Interviewer: The target is the type IV secretion protein Rhs from Pseudomonadota, and the binder is a nanobody.

Target sequence: MTLNEEVKKKINDQYGAEAIVEDWSFIVDDLSKSFQWSGSKIQWSMVSGHEYRKLDGRYDDWLMQINAFISGGAASDAINTSSLFYYINDSSLDFAVLMETSQFYGFLNYVINTIPQHHYFTDEKKRWCLVISSEGYIDFGYSNKNF

Starting nanobody: QVQLVESGGGLVQAGGSLRLSCAASGRTSDLAVMGWFRQAPGKEREIVGAIDRSSGSTYYADSVRGRVTISRDYAQNTVYLQMNSLKPEDTAVYYCAASLSKLALYFRGGNHFDYWGQGTQVTVSS

Predicted starting complex, target first:
């Protein structure tokens, strides 16, 4: 069983089939329009309200730092004022996830512990984006195009 | 870190076929998407098509749909562009490109690709 298949099964079992977005092309297209990109990465220097942190130490130490970053900055307010969020993993998954924000922190814990590659979180309207990258950065900011 | 080298370009008559190759070398294990772009004189560079290395999923631009096929050779880190029923308007420099992100298969703009080859000329005579 591939990692893609294992994650899809886990999400289906724990969060329901409605959390799985098989045709994720529209989400990716919306992200392309909502942010400026340089290669495979968002150009964070162009992003309004950009907050970031370098994650230190071993990967096992990152979750605590990620949670501290979110709670200590604008990301927690952005998440708490959104009804739904999308999750995309740009290297390991061929599907996206759609969930209520009430489940955000439990889901964050799961994907950080399961998939060490790039994690993208954005709200339903793509007004903010939170990214945890394999280079060990967490980045947050707002789309300029929807304001 | 990653080098892309195109080959197989040249002169071909209208209605003919041509196969381009792109060999990737260096730190290739993280490449997620490989694709082909082309630029005709005086025109903007445009995508021809792309392939997700792991899933094999493909994208083809409307201008070439039904006439081109992208395939891959896992063992040699090589991607091929088979072009059939060539037209004079297919004359261009063809570039191989690669991205570290599966999202590039959906973005399709050149600004979403991390690595580029030097290009190979394809000339289609009438």
């Amino acid at each position: 069983m591939t990692l893609n298949e294992e994650v899809k099964k886990k999400i289906n079992d724990q969060y329901g089939a409605e959390a799985i977005v098989e045709d994720w092309s529209f989400i990716v297209d919306d992200l392309s329009k909502s942010f400026q990109w340089s290669g495979s990465k968002i150009q964070w220097s162009m992003v309004s309200g950009h907050e970031y942190r370098k994650l230190d130490g071993r990967y096992d130490d990152w979750l605590m730092q990620i949670n501290a970053f979110i709670s200590g900055g604008a990301a927690s307010d952005a998440i708490n004022t959104s009804s739904l969020f999308y999750y995309i993993n740009d290297s390991s998954l061929d599907f996206a996830v759609l969930m209520e924000t009430s489940q955000f922190y439990g889901f964050l814990n799961y994907v950080i512990n399961t998939i060490p590659q790039h994690h993208y979180f954005t709200d339903e309207k793509k007004r903010w984006c939170l990214v945890i990258s394999s280079e060990g950065y967490i980045d947050f900011g707002y789309s300029n195009k929807n304001f | 870190q990653v080098q892309l080298v195109e080959s197989g370009g040249g002169l071909v008559q209208a209605g003919g076929s041509l196969r381009l190759s792109c060999a990737a070398s260096g730190r290739t294990s993280d490449l997620a998407v490989m694709g082909w772009f082309r630029q005709a004189p005086g025109k903007e560079r445009e995508i021809v098509g792309a392939i997700d290395r792991s899933s094999g999923s493909t994208y083809y631009a409307d201008s070439v749909r039904g006439r081109v096929t992208i395939s891959r050779d896992y063992a040699q880190n090589t991607v091929y562009l088979q072009m059939n029923s060539l037209k004079p308007e297919d004359t261009a420099v063809y570039y191989c490109a690669a991205s570290l992100s599966k999202l590039a298969l959906y973005f399709r703009g050149g600004n979403h690709f991390d690595y580029w080859g030097q290009g190979t000329q394809v000339t289609v005579s009438s």

Where do they meet?

Designer: The site combines a target helix bearing S25, V28, D29 and S32 with loops bearing W24, W37, G39, S40 and D90 to D94. The nanobody engages it mainly through CDR3. Numbering is sequential along each chain, not an antibody scheme. All structures and binding effects here are computed guesses, presumably reasonable but unmeasured.

Interviewer: What is expected from L to W at binder position 100?

Designer: Binding is likely comparable, so the parent sequence, our best so far, stays. This CDR3 leucine only grazes target S40, and the larger tryptophan merely brushes S40 and D90.

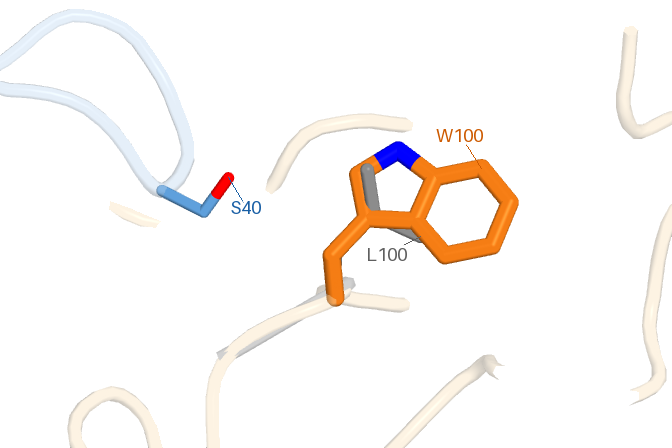
L to W at position 100, with the old side chain gray, the new one orange and target S40 blue. In every panel, a dashed line is a polar contact in that particular model; the text follows the consensus of the predictions, so the two can differ.

Interviewer: Which binds more strongly, the parent sequence or a variant with L to Q at position 103 and H to L at position 112?

Designer: The parent is predicted to, by far. L103 rests against target W24, V28 and D90, and H112 against target W37. The variant cannot be placed reliably. Polar glutamine may suit that largely hydrophobic patch poorly, but either mutation could be responsible.

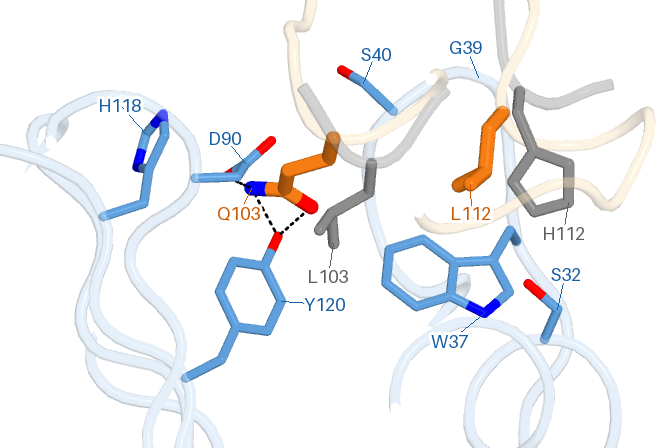
L to Q at position 103 and H to L at position 112, with target W37, S40 and D90.

Interviewer: True or false: N to V at position 111 would favor binding.

Designer: False; predicted binding is about the same. Both residues hydrogen-bond to target G39 backbone to backbone, which presumably depends little on the side chain.

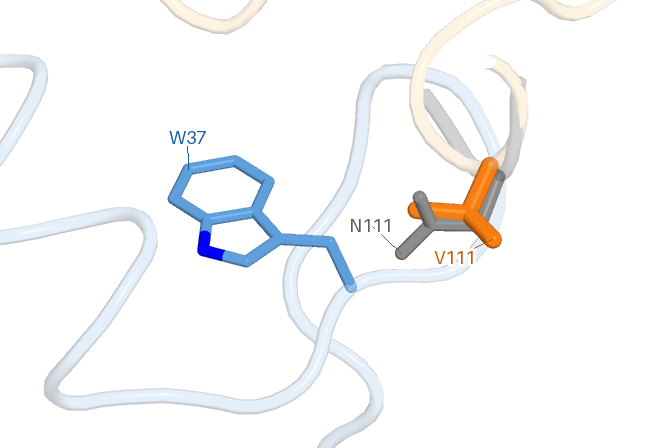
N to V at position 111, with target W37.

Interviewer: What about S to I at position 101 with D to V at position 114?

Designer: Binding is likely much impaired. S101 hydrogen-bonds to target D90, and D114 to target S40. The variant has no dependable pose. Neither hydrocarbon side chain can form hydrogen bonds, a plausible cause, though their effects cannot be separated.

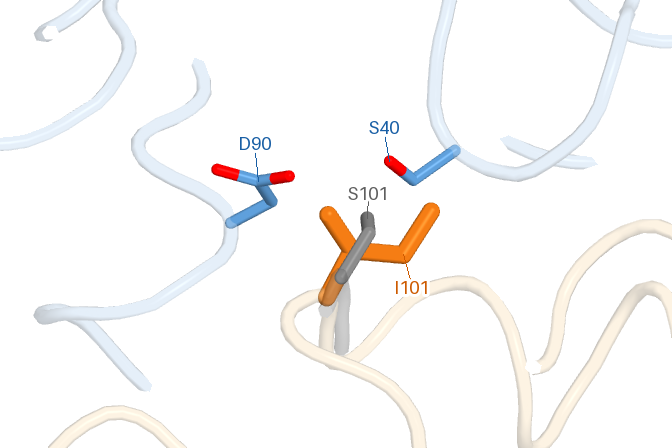
S to I at position 101, with target S40 and D90.

Interviewer: Rank F to Y at position 107 plus N to D at position 111 against the parent sequence.

Designer: The parent is expected to bind more strongly. F107 lies against target V28, S32 and W37, while N111 bonds to the backbone of target G39. The variant's placement is uncertain, leaving open whether the added hydroxyl or the negative charge hurts.

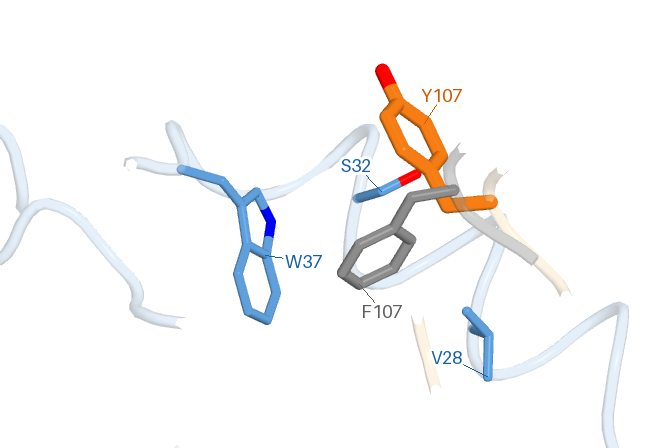
F to Y at position 107, with target V28, S32 and W37.

Interviewer: True or false: K to I at position 102 with L to F at position 103 would favor binding.

Designer: False; the pair is predicted to disfavor it, and no clear pose emerges. Isoleucine cannot keep K102's salt bridge to target D94, and a rigid ring may fit poorly where L103 meets target W24 and V28.

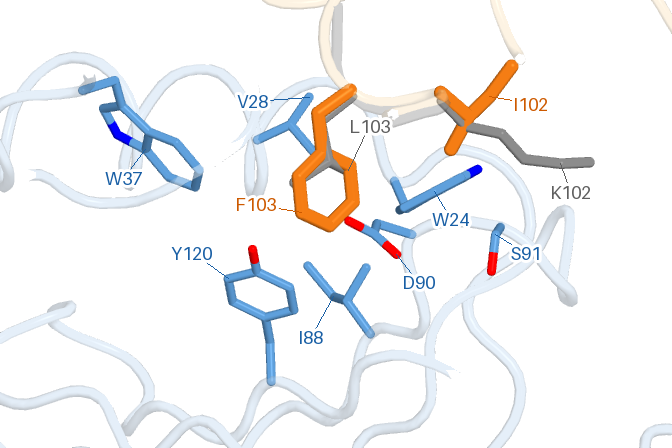
K to I at position 102 and L to F at position 103, with target W24, V28 and D90.

Interviewer: What is the outlook for K to F at position 102 and D to A at position 114?

Designer: Binding is likely far weaker, with the new contacts unresolved. The side chains that pair with target D94 and hydrogen-bond to target S40 both disappear, and either loss could matter.

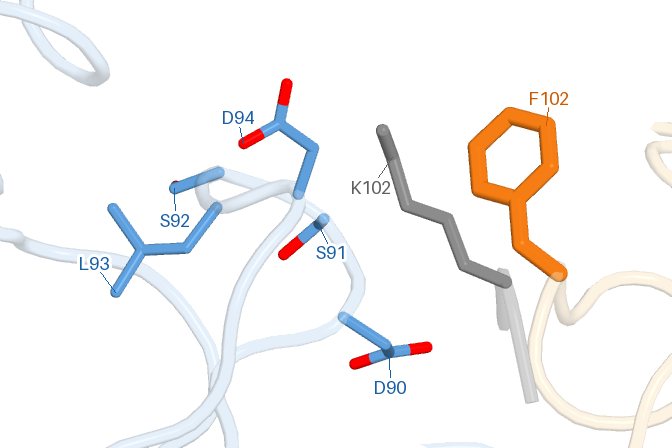
K to F at position 102, with target D90, S91 and D94.

Interviewer: How does A to K at position 32 rank?

Designer: The variant is predicted to bind more strongly and becomes the parent sequence. This CDR1 alanine has no lasting target contact, whereas lysine reaches target S91. Binder K102 also gains contact with target S92. The longer side chain seems to extend the interface along that loop.

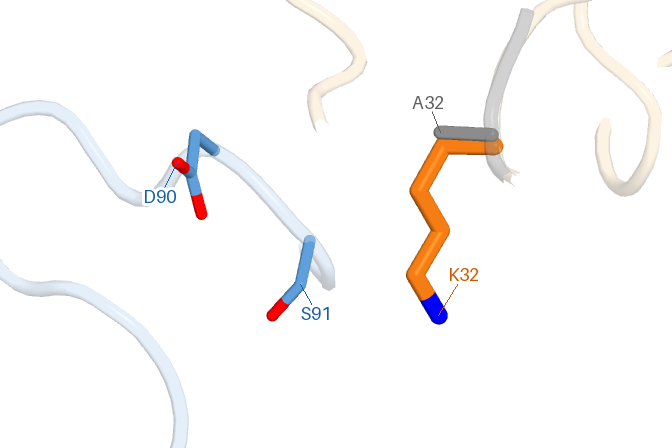
A to K at position 32, with target D90 and S91.

Interviewer: True or false: F to P at position 107 with F to M at position 113 would favor binding.

Designer: True, as modelled, and both carry forward. Proline gives up F107's contacts with target V28, S32 and W37, while position 113 only skims target G39 either way. Elsewhere, L103 gains target W37, R108 meets target D29, and H112 forms a backbone hydrogen bond with target S40. Target G39 loses its bond to binder N111 and its packing with D114. Proline may reshape CDR3, but neither mutation is seen alone.

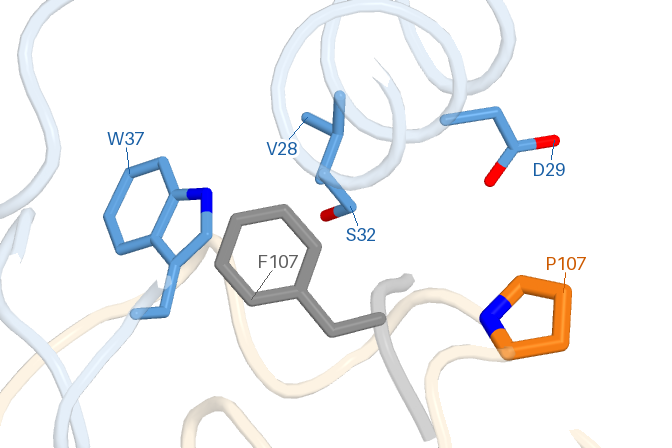
F to P at position 107, with target V28, D29, S32 and W37.

Interviewer: What should follow from K to L at position 102 and Y to L at position 106?

Designer: Binding is likely much poorer, with no settled pose. Leucine offers neither K102's charge for target D94 nor Y106's broad ring against target W24, S25 and V28. Both losses may contribute.

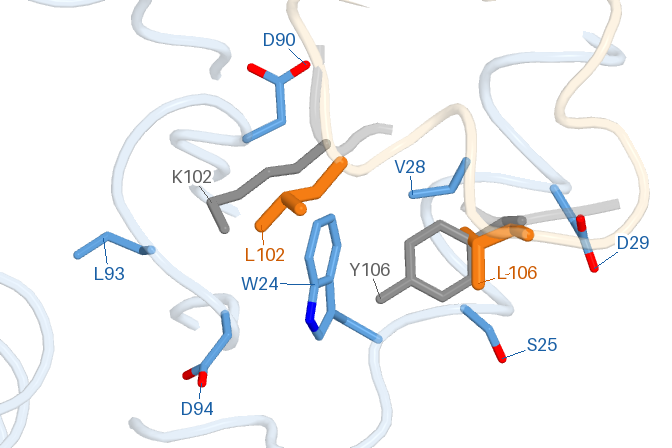
K to L at position 102 and Y to L at position 106, with target W24, V28 and D94.

Interviewer: Rank L to N at position 103 with R to E at position 108.

Designer: The parent sequence is predicted to bind far more strongly. L103 nestles among target W24, V28, W37 and I88, and R108 forms a salt bridge with target D29. The variant's position is unclear, but an amide among hydrophobic groups and an acid facing an acid could each be costly.

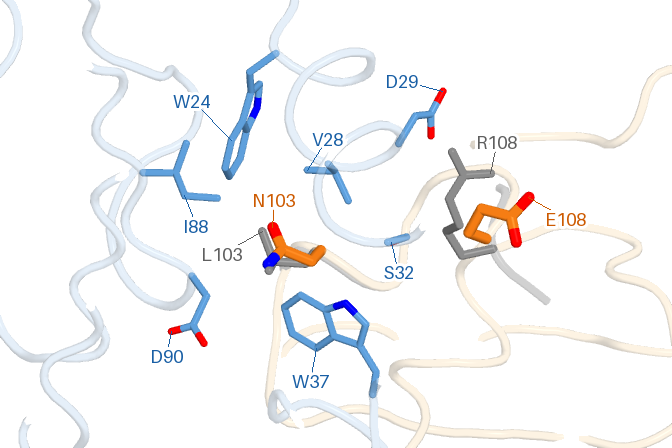
L to N at position 103 and R to E at position 108, laid onto the earlier design's pose, with target V28, D29 and W37.

Interviewer: True or false: L to F at position 100 with K to S at position 102 would favor binding.

Designer: False; predicted binding falls sharply, leaving no trustworthy pose. L100 hardly reaches the target and tolerates tryptophan in the starting design. Suspicion therefore falls on losing K102's salt bridge to target D94, though that is not isolated.

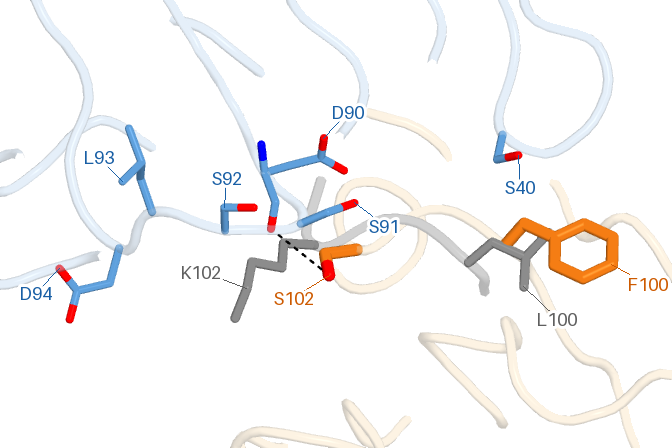
L to F at position 100 and K to S at position 102, with target S40, D90 and D94.

Interviewer: What is expected from K to L at position 32?

Designer: Binding is likely comparable, so lysine stays. Both side chains touch target S91, suggesting that their advantage over alanine comes from reach rather than charge.

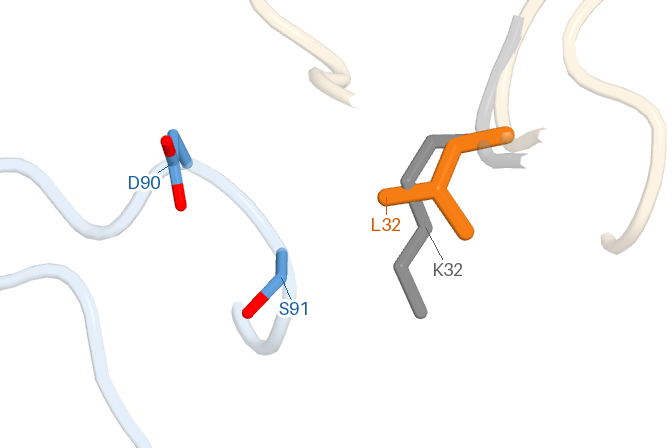
K to L at position 32, with target D90 and S91.

Interviewer: Which is stronger, the parent sequence or S to H at position 101?

Designer: The parent, by a wide computed margin. Serine tucks against target S40 and D90, while the histidine variant finds no convincing fit. Its ring is probably too bulky for that space.

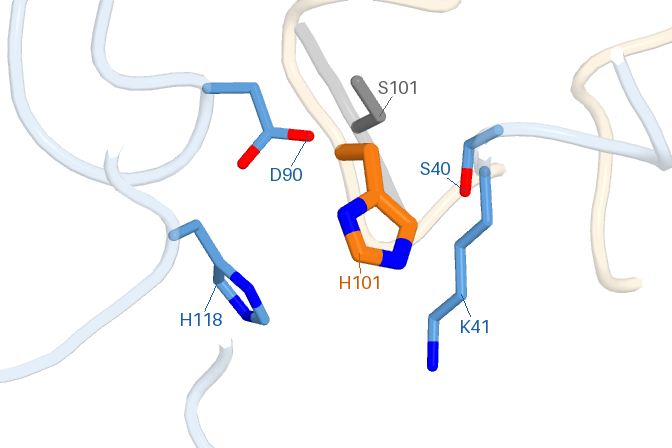
S to H at position 101, with target S40, K41, D90 and H118.

Interviewer: True or false: L to M at position 103 with Y to F at position 106 would favor binding.

Designer: True, with a large predicted gain, and both join the parent sequence. Methionine keeps target V28, W37 and D90, trading W24 and I88 for Y120. Phenylalanine loses tyrosine's hydrogen bond to target W24 but still covers W24, S25 and V28. Binder S101 regains its hydrogen bond to target D90, and K102 now touches target W24. A flexible chain beside a less polar ring may seat better here, though the credit belongs to the pair.

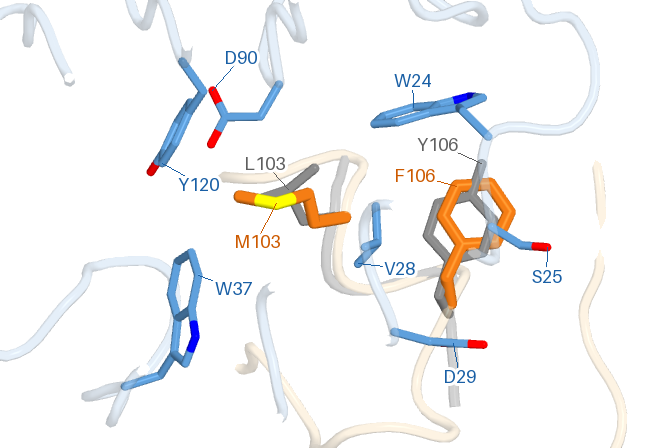
L to M at position 103 and Y to F at position 106, with target W24, V28, W37 and Y120.

Interviewer: And S to R at position 101 with K to R at position 102?

Designer: Binding is likely greatly impaired, and the arrangement is uncertain. Arginine preserves the charge that K102 offers target D94, but changes its shape. At 101 it may crowd target D90, serine's hydrogen-bond partner, consistent with the histidine result. Either mutation could contribute.

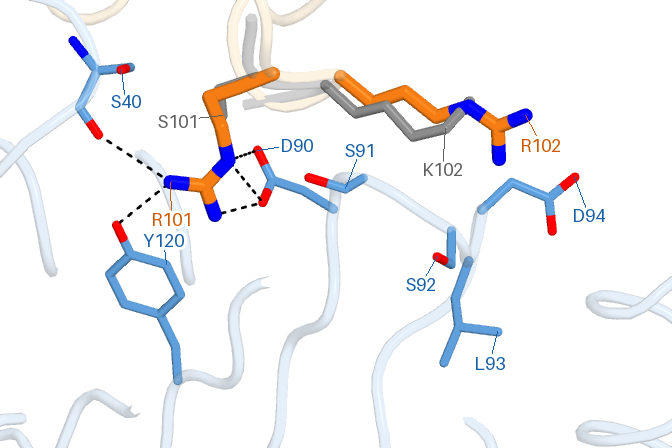
S to R at position 101 and K to R at position 102, with target S40, D90 and D94.

Interviewer: Which design is best overall?

Designer: The one with A to K at position 32, L to M at 103, Y to F at 106, F to P at 107 and F to M at 113. It is predicted to bind far better than the start, with a confidently modelled interface.

Its sequence: QVQLVESGGGLVQAGGSLRLSCAASGRTSDLKVMGWFRQAPGKEREIVGAIDRSSGSTYYADSVRGRVTISRDYAQNTVYLQMNSLKPEDTAVYYCAASLSKMALFPRGGNHMDYWGQGTQVTVSS

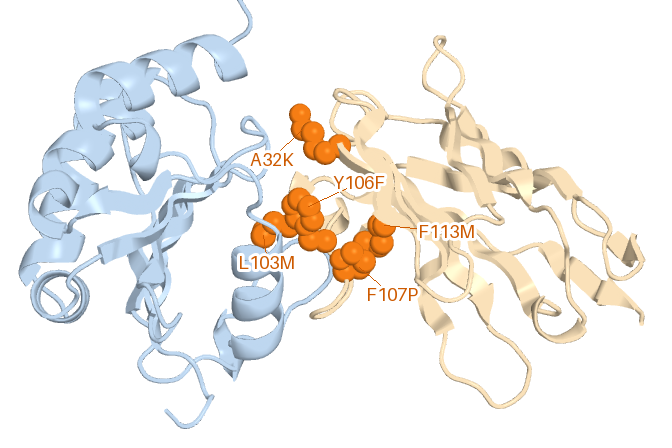
The final complex, with the target pale blue, the binder pale orange and side chains that differ from the start as orange spheres.

Interviewer: What does this target want from a binder?

Designer: The predictions favor a small hydrogen-bonding serine at 101 against target D90, and lysine at 102 paired with target D94. They favor methionine at 103 with phenylalanine at 106 over the target's hydrophobic W24, V28 and W37, and proline at 107 together with methionine at 113. Around that core, binder R108 pairs with target D29, H112 and D114 hydrogen-bond to target S40, and position 32 benefits from enough length to reach target S91.

They argue against bulk at 101 and, from paired mutations only, against replacing K102, putting polar residues at 103, reversing the charge at 108 or making 114 nonpolar.